# Substitutions in a nanobody against dTDP-4-dehydrorhamnose 3,5-epimerase

The target is a bacterial dTDP-4-dehydrorhamnose 3,5-epimerase, an enzyme of rhamnose biosynthesis. The site spans several β-strands and adjoining loops, where hydrophobic side chains lie among acidic ones. The binder is a nanobody (VHH), numbered sequentially along its chain.

Target sequence: MIFHDTPLAGAHLVELEKRGDDRGFFARFYCQREFEAAGLNPIFVQLNNSLTVQRGTLRGMHYQLPPAAEVKVVRCIQGALYDVIADLRPQSPTYGQWFGAELSAENRLMMYVPQGFCHGFVTLTDNAEALYMSSAFYSPDHERGIRYDDPWLGIEWPVELKELSEKDQRWPRYDPRSPDTKTLRDLP

Starting nanobody: QVQLQESGGGLVQAGDSLRLSCAASGRSLSNYTMGWFRQAPGKEREFVAASQFLTYYADSVKGRFTISRNNAKNTVYLQMNSLKPEDTAVYYCVAGLGAFPNLDRLPDNLKYWGQGTQVTVSS

In silico complex, binder last:
């Protein structure tokens, strides 16, 4: 795998190293040794698959607080999505900044999302499927979100939003004075 | 508001090189895919190259053209080597969200376009 730096500290785009011929290709999209050698989190405990039927559907912006903070590796295995991360770590040189990239079945790119980031996406095609790995179990008590249109993050979406869940509509605006923000200061 | 301004076009001979520049103003484009399209007389506009964190090229320019970025200067470059008469066109700088090789999923009204710069390659 090739790990490309992003503008956000510790976040990467991951490119597959394809090996093949006229029949097709083989590529590893996870390898514990390659992640360790890159200085990245090598251990993932849950793998999730989602299908989103309608283009223009938004999911996010999601994160979990310590001790259930997540590293995620996000891949699109069908269709395309615009994947967005934002750095919520108050001590980070990229605090409050966001980054977005297209993940698709065609480009096979993955997003490596450090702990203390929020994550979301909007679908660019119908029937988009996301496959992702998480370093922590789902923890309802630690689950948090930020509204997709939060003015402090200033995220821009490349398509008109057609659908989101009630839960994703009810996330608060980001509050840098929240007690939740204090727990993110301890993340590396 | 994003504004794009191209420079570096001109008249050259076949085999020569040119470097196009596109400076963006209004804000940082680090989250944008930036690229180049071209339109020859009497032809439809076609993709040339694009960059965000990966680079993509049309088959007709692979190995001859190189796209690069300087995010600190908010600028994208197109180095054009071994120019051919068929490379004669107006070259447009383009920027948009949706980070895919050729910006095709974005309608023209959701892309930012420069005014274009003429490149003419004489034989």
């Amino acid at each position: 795998m090739i790990f490309h730096d992003t503008p956000l500290a510790g976040a990467h785009l991951v490119e597959l190293e394809k090996r093949g011929d006229d029949r097709g290709f083989f590529a590893r999209f996870y390898c514990q040794r390659e992640f360790e050698a890159a200085g990245l989190n090598p251990i993932f405990v849950q793998l999730n698959n989602s299908l989103t039927v309608q283009r223009g559907t938004l999911r996010g912006m999601h994160y979990q607080l310590p001790p259930a903070a997540e590293v995620k590796v996000v891949r699109c295995i069908q269709g395309a999505l615009y994947d967005v991360i934002a750095d919520l770590r108050p001590q980070s040189p990229t605090y409050g900044q966001w980054f977005g990239a297209e993940l698709s079945a065609e480009n096979r790119l993955m997003m490596y999302v450090p702990q203390g980031f929020c994550h979301g996406f909007v679908t660019l095609t119908d029937n988009a499927e996301a496959l992702y790995m998480s370093s922590a179990f789902y923890s309802p008590d630690h689950e948090r979100g930020i509204r997709y249109d939060d003015p402090w993050l200033g995220i821009e979406w490349p398509v008109e939003l057609k659908e989101l869940s009630e839960k994703d509509q009810r996330w608060p605006r980001y509050d840098p004075r929240s007690p939740d923000t204090k727990t993110l200061r301890d993340l590396p | 508001q994003v504004q794009l301004q191209e420079s570096g076009g001109g008249l050259v001979q076949a085999g020569d090189s040119l470097r196009l520049s596109c400076a963006a103003s209004g804000r940082s484009l680090s989250n944008y895919t930036m690229g180049w399209f071209r339109q020859a007389p009497g032809k439809e506009r076609e993709f040339v190259a694009a960059s965000q964190f990966l680079t993509y090229y049309a088959d007709s320019v692979k190995g001859r053209f190189t796209i690069s970025r300087n995010n600190a200067k908010n600028t994208v470059y197109l180095q054009m080597n071994s120019l051919k008469p068929e490379d004669t066109a107006v070259y447009y700088c383009v920027a948009g969200l949706g980070a895919f090789p050729n910006l095709d999923r974005l309608p023209d009204n959701l892309k930012y376009w420069g005014q274009g710069t003429q490149v003419t390659v004489s034989s």

Every structure and every change in binding here is predicted, not measured. Each mutant is built on the running best, initially the starting nanobody, and compared with it.

## 1. F53V

Binder Phe53, in CDR2, rests against target Thr6, Pro7 and Leu13. For the F53V mutant, we'd expect binding to be stronger than the running best's.

Valine keeps Leu13 and exchanges the other partners for target His4 and Phe99, while binder Gln52 also comes to lie against Phe99. A compact hydrophobic side chain probably lets CDR2 settle closer to the strands. F53V is carried forward.

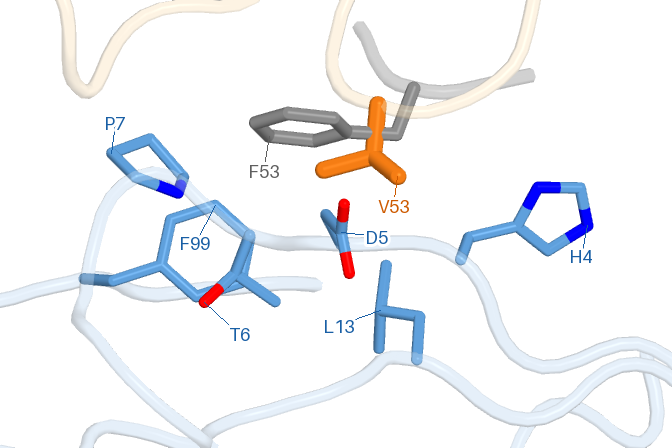
F53V, with the old side chain in gray, the new one in orange, and target residues including His4, Leu13 and Phe99 in blue. Throughout, dashed lines are the polar contacts of just the one model drawn; only those that persist from model to model count as bonds in the text.

## 2. L54F

Next along CDR2, Leu54 contacts target His4, Leu13 and Glu15. Modelled against the target, L54F shows a loss in affinity.

Phenylalanine retains His4 and Leu13 but meets Leu109 instead of Glu15. The rigid ring may fit this surface less well than leucine does. Leu54 stays.

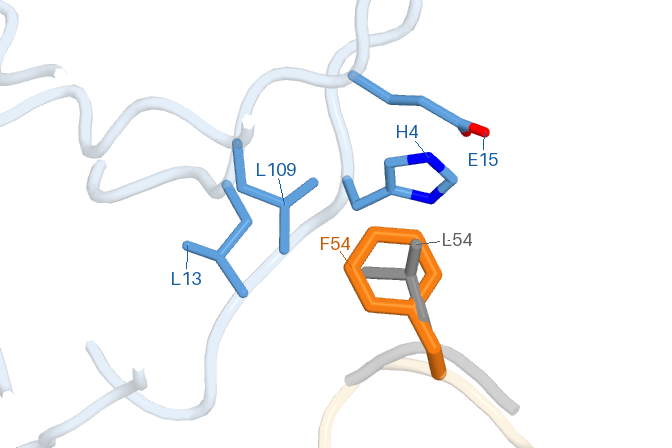
L54F beside target His4, Leu13, Glu15 and Leu109.

## 3. Y32H

Tyr32, in CDR1, hydrogen-bonds to target Glu156. In the prediction, Y32H renders the binder about as sticky toward the target as before.

Histidine only grazes Glu156, and binder Arg105 gains packing against target Glu102. Either the hydrogen bond contributes little or the new contact offsets its loss. Tyr32 is retained.

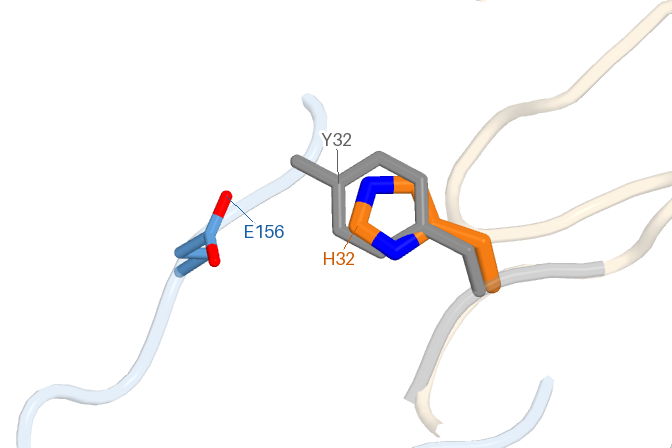
Y32H beside target Glu156.

## 4. L97A and N102E

In CDR3, Leu97 lies against target Tyr82, Glu156 and Pro158, while Asn102 has no lasting partner. The binder is changed by L97A and N102E, and the computed result is impaired binding.

Ala97 reaches only Glu156, and the new glutamate stays unengaged. Lost hydrophobic packing on Tyr82 and Pro158 is a likely cause, but added negative charge near an acidic surface could also matter. Neither substitution is kept.

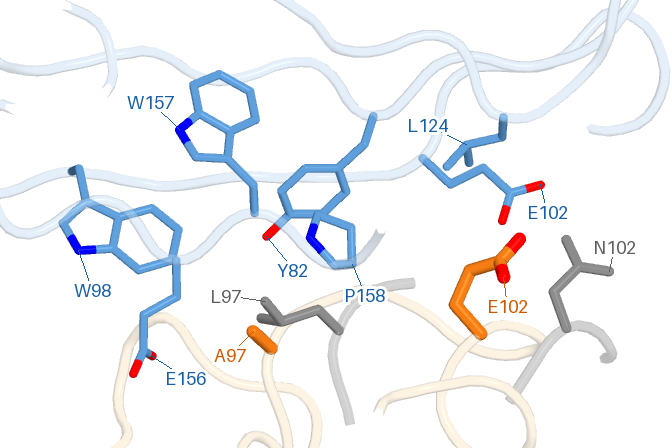
L97A and N102E, with target residues including Tyr82, Glu156 and Pro158.

## 5. N31Y and Q52V

Asn31 in CDR1 leans on target Trp98. Gln52 in CDR2 contacts target Phe99 and hydrogen-bonds to the backbone of Gly100. With N31Y and Q52V together, we'd expect binding to be far weaker than the running best's.

The mutant cannot be placed reliably on the target, so its contacts are unknown. Valine's side chain cannot make glutamine's hydrogen bond, and tyrosine may crowd Trp98, but their effects cannot be separated. Both are dropped.

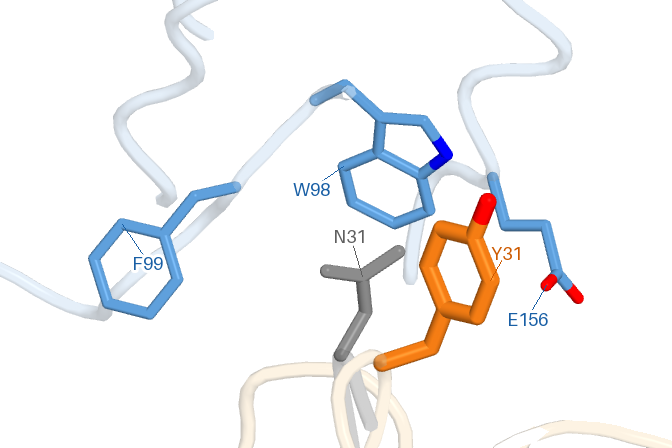
N31Y, with the mutant laid onto the earlier design's pose, near target Trp98, Phe99 and Glu156.

## 6. N31F

Binder Asn31, which sits against target Trp98, now changes alone. Mutant N31F, assessed against the target, gives a large predicted loss in affinity.

The nanobody adopts a different pose, with Phe31 against target Asn107. A rigid aromatic ring may be hard to accommodate beside Trp98, which would also fit the tyrosine-bearing mutant. The running best is unchanged.

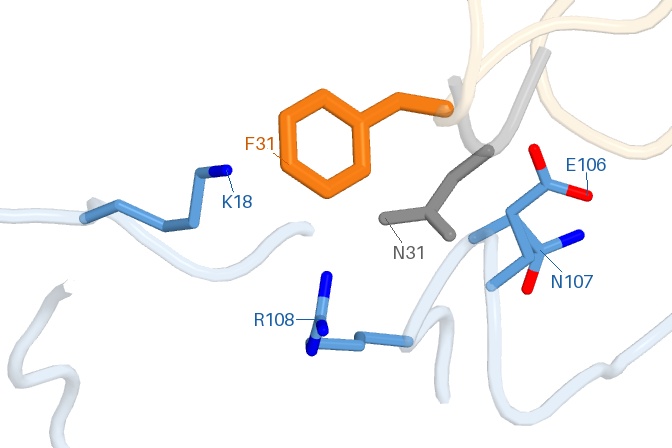
N31F, with the old binder laid onto the new pose, near target Lys18, Glu106, Asn107 and Arg108.

## 7. T33S

Thr33, in CDR1, makes no persistent contact with the target. As modelled, T33S leaves the binder hardly more or less sticky.

Serine is likewise unengaged, which probably explains why the methyl group is dispensable. Binder Phe100 picks up contacts with target Glu102 and Glu106, without evident benefit. Thr33 stays.

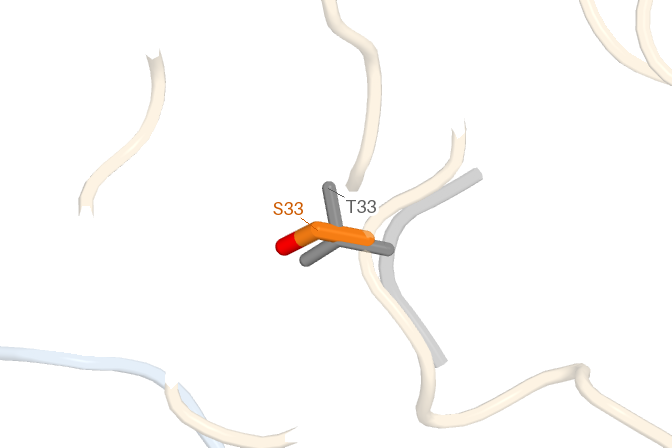
T33S, with no target residue close enough to be drawn.

## 8. L106W

Leu106, in CDR3, only brushes target Pro158. The binder is changed by L106W, with essentially no net effect on predicted binding.

Tryptophan makes a similarly light contact, now with target Glu102. The large ring seems to find no surface against which to bury itself. It is not carried forward.

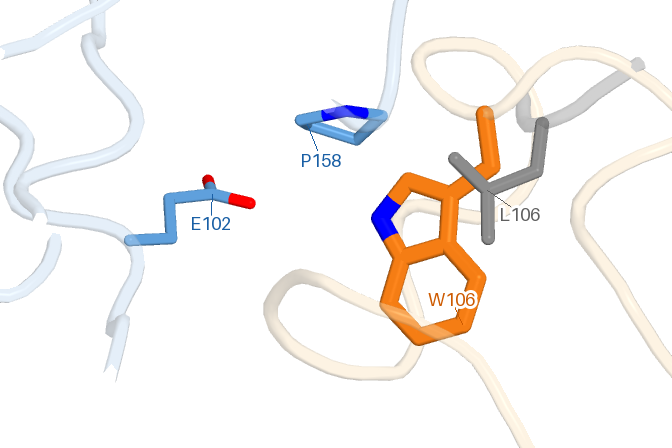
L106W with target Glu102 and Pro158.

## 9. A99K

Ala99, in CDR3, sits against target Glu102 and hydrogen-bonds to it through the binder's backbone. For A99K, we'd expect binding on par with the running best's.

Lysine keeps the packing, loses the hydrogen bond and forms a salt bridge with target Glu106. The exchange may roughly cancel, especially as charged groups pay to shed water when they pair. Ala99 remains.

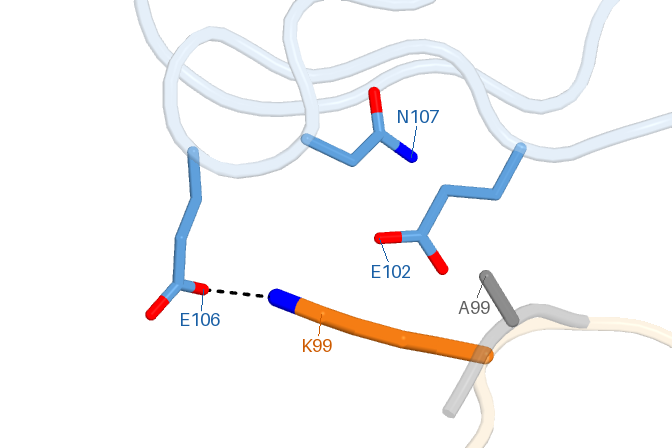
A99K with target Glu102, Glu106 and Asn107.

## 10. R105K and P107A

In CDR3, Arg105 forms a salt bridge with target Glu102, and Pro107 skims target Pro158. Computed against the target, the mutant with R105K and P107A shows little change in affinity.

Lys105 lacks the bridge and just reaches target Glu106, while Ala107 has no stable contact. This suggests that the original contacts carry little weight in this design, although opposing effects could be hidden. Neither substitution is adopted.

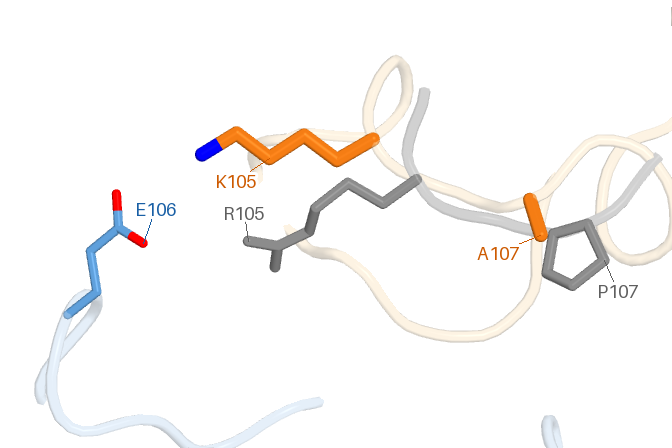
R105K and P107A, with the old binder laid onto the new pose, near target Glu106.

## 11. V53P

Val53, in CDR2, nestles against target His4, Leu13 and Phe99. V53P is predicted to render the binder less sticky toward the target.

Proline keeps Leu13 and Phe99 but loses His4. Elsewhere, the backbone of binder Phe100 gains a hydrogen bond to target Glu102, and binder Arg105 a salt bridge to target Glu106. The missing His4 contact or proline's constrained backbone apparently outweighs these, so being smaller than phenylalanine is not enough. Val53 stays.

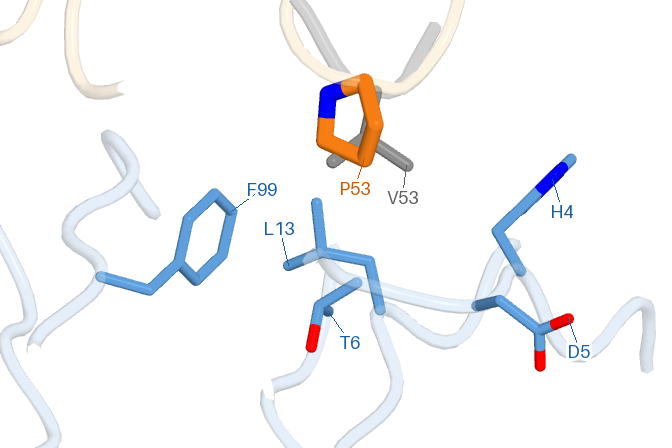
V53P with target residues including His4, Leu13 and Phe99.

## 12. N102H

Asn102, in CDR3, has no regular partner on the target. The binder is changed by N102H, and modelled binding remains about the same.

Histidine hydrogen-bonds to target Glu106, perhaps merely replacing bonds that both side chains would make with water. Binder Asn102 is retained.

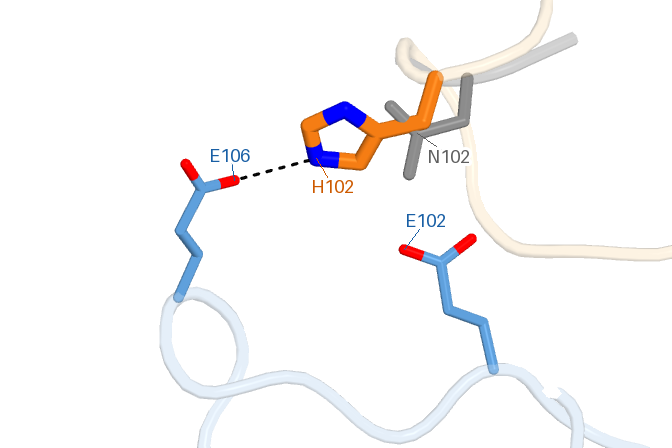
N102H with target Glu102 and Glu106.

## 13. N31R and G98A

Asn31 in CDR1 rests on target Trp98, and Gly98 in CDR3 lightly meets target Tyr82 and Glu102. For the mutant with N31R and G98A, we'd expect binding to be stronger than the running best's.

Arg31 keeps the Trp98 packing and hydrogen-bonds to that residue's backbone, as Asn31 does in the starting nanobody. Ala98 fits against target Tyr82 and Pro158. Flexible arginine may adapt where a ring cannot, and alanine's methyl may fill a small gap, but neither can be credited alone. Both are carried forward.

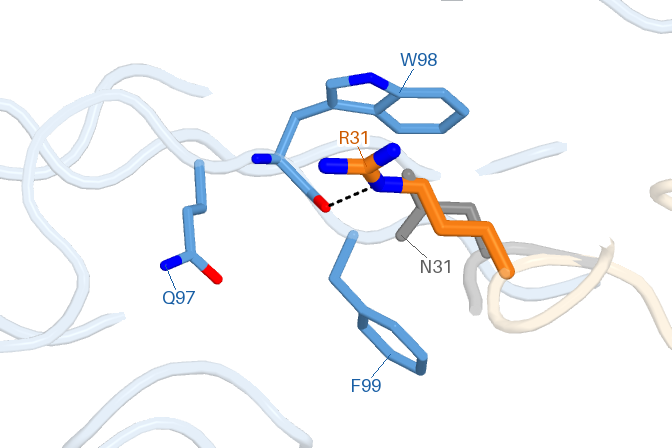
N31R with target Gln97, Trp98 and Phe99.

## 14. L106V

In the running best, Leu106 of CDR3 now lies against target Pro158. Mutant L106V, modelled against the target, shows a gain in affinity.

Valine only grazes target Arg55 and Pro158, so its own contacts do not explain the result. Binder Arg105 gains packing on target Ala80, while binder Ala98 exchanges target Tyr82 for Glu102. The shorter side chain may let CDR3 reseat in a way that leucine and tryptophan do not. L106V is carried forward.

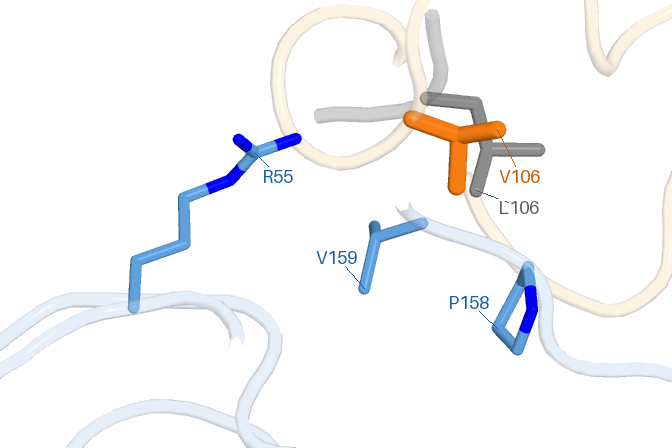
L106V with target Arg55, Pro158 and Val159.

## 15. Q52N

Gln52, in CDR2, lies along target Phe99 and hydrogen-bonds to the Gly100 backbone. In the prediction, Q52N makes the binder less sticky toward the target.

Asparagine holds neither contact. It carries the same amide on a chain one methylene shorter, so reach is probably what it lacks. Gln52 stays.

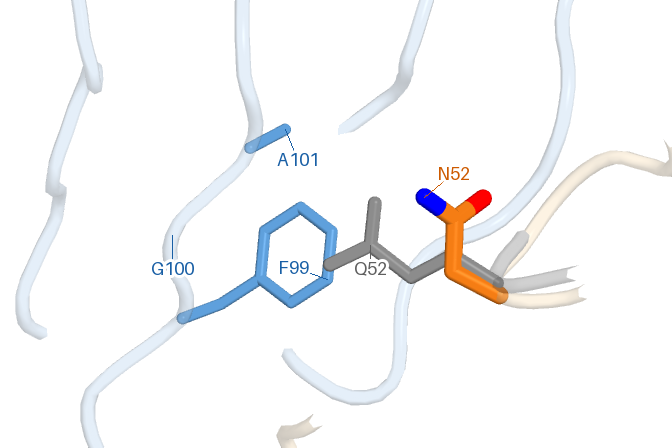
Q52N with target Phe99, Gly100 and Ala101.

## The overall best and what the target wants

The overall best carries N31R, F53V, G98A and L106V. It is predicted to bind far better than the starting nanobody, with a confidently modelled interface.

Final nanobody: QVQLQESGGGLVQAGDSLRLSCAASGRSLSRYTMGWFRQAPGKEREFVAASQVLTYYADSVKGRFTISRNNAKNTVYLQMNSLKPEDTAVYYCVAGLAAFPNLDRVPDNLKYWGQGTQVTVSS

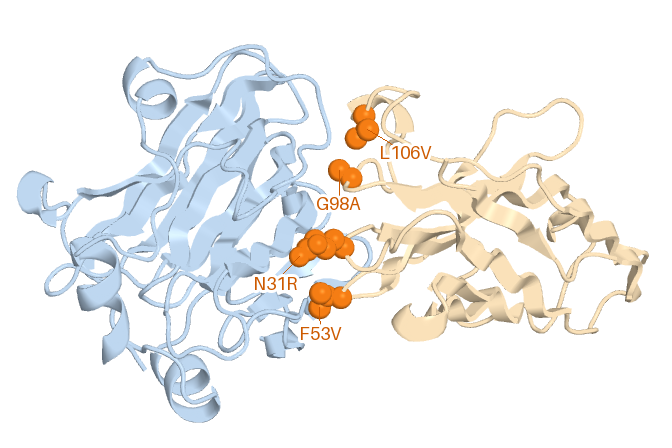
The whole final complex, with the target in pale blue, the binder in pale orange and side chains that differ from the start as orange spheres.

In CDR2, the predictions favor an amide at position 52 long enough to reach target Gly100, with valine at 53 and leucine at 54 against target His4 and Leu13. In CDR1, they favor a polar side chain at 31 that can hydrogen-bond to the backbone of target Trp98. Binder Arg27 and Tyr32 engage target Glu156, though the former is never varied and the latter tolerates histidine.

In CDR3, the favored arrangement has leucine at 97 covering target Tyr82 and Pro158, alanine at 98 and compact valine at 106. Support for positions 97 and 98 comes only from paired substitutions. In the final model, binder Arg105 lies against target Ala80, Leu124 and Thr125 and forms salt bridges with Glu102 and Glu106, while binder Pro107 and Leu110 cover the loop around target Val159.

The predictions disfavor aromatic rings at binder positions 31, 53 and 54, proline at 53, and shorter side chains at 52 and probably 97. An isolated new salt bridge or hydrogen bond to target Glu106 brings no clear computed gain. Overall, they favor side chains whose size and reach match the target's surface.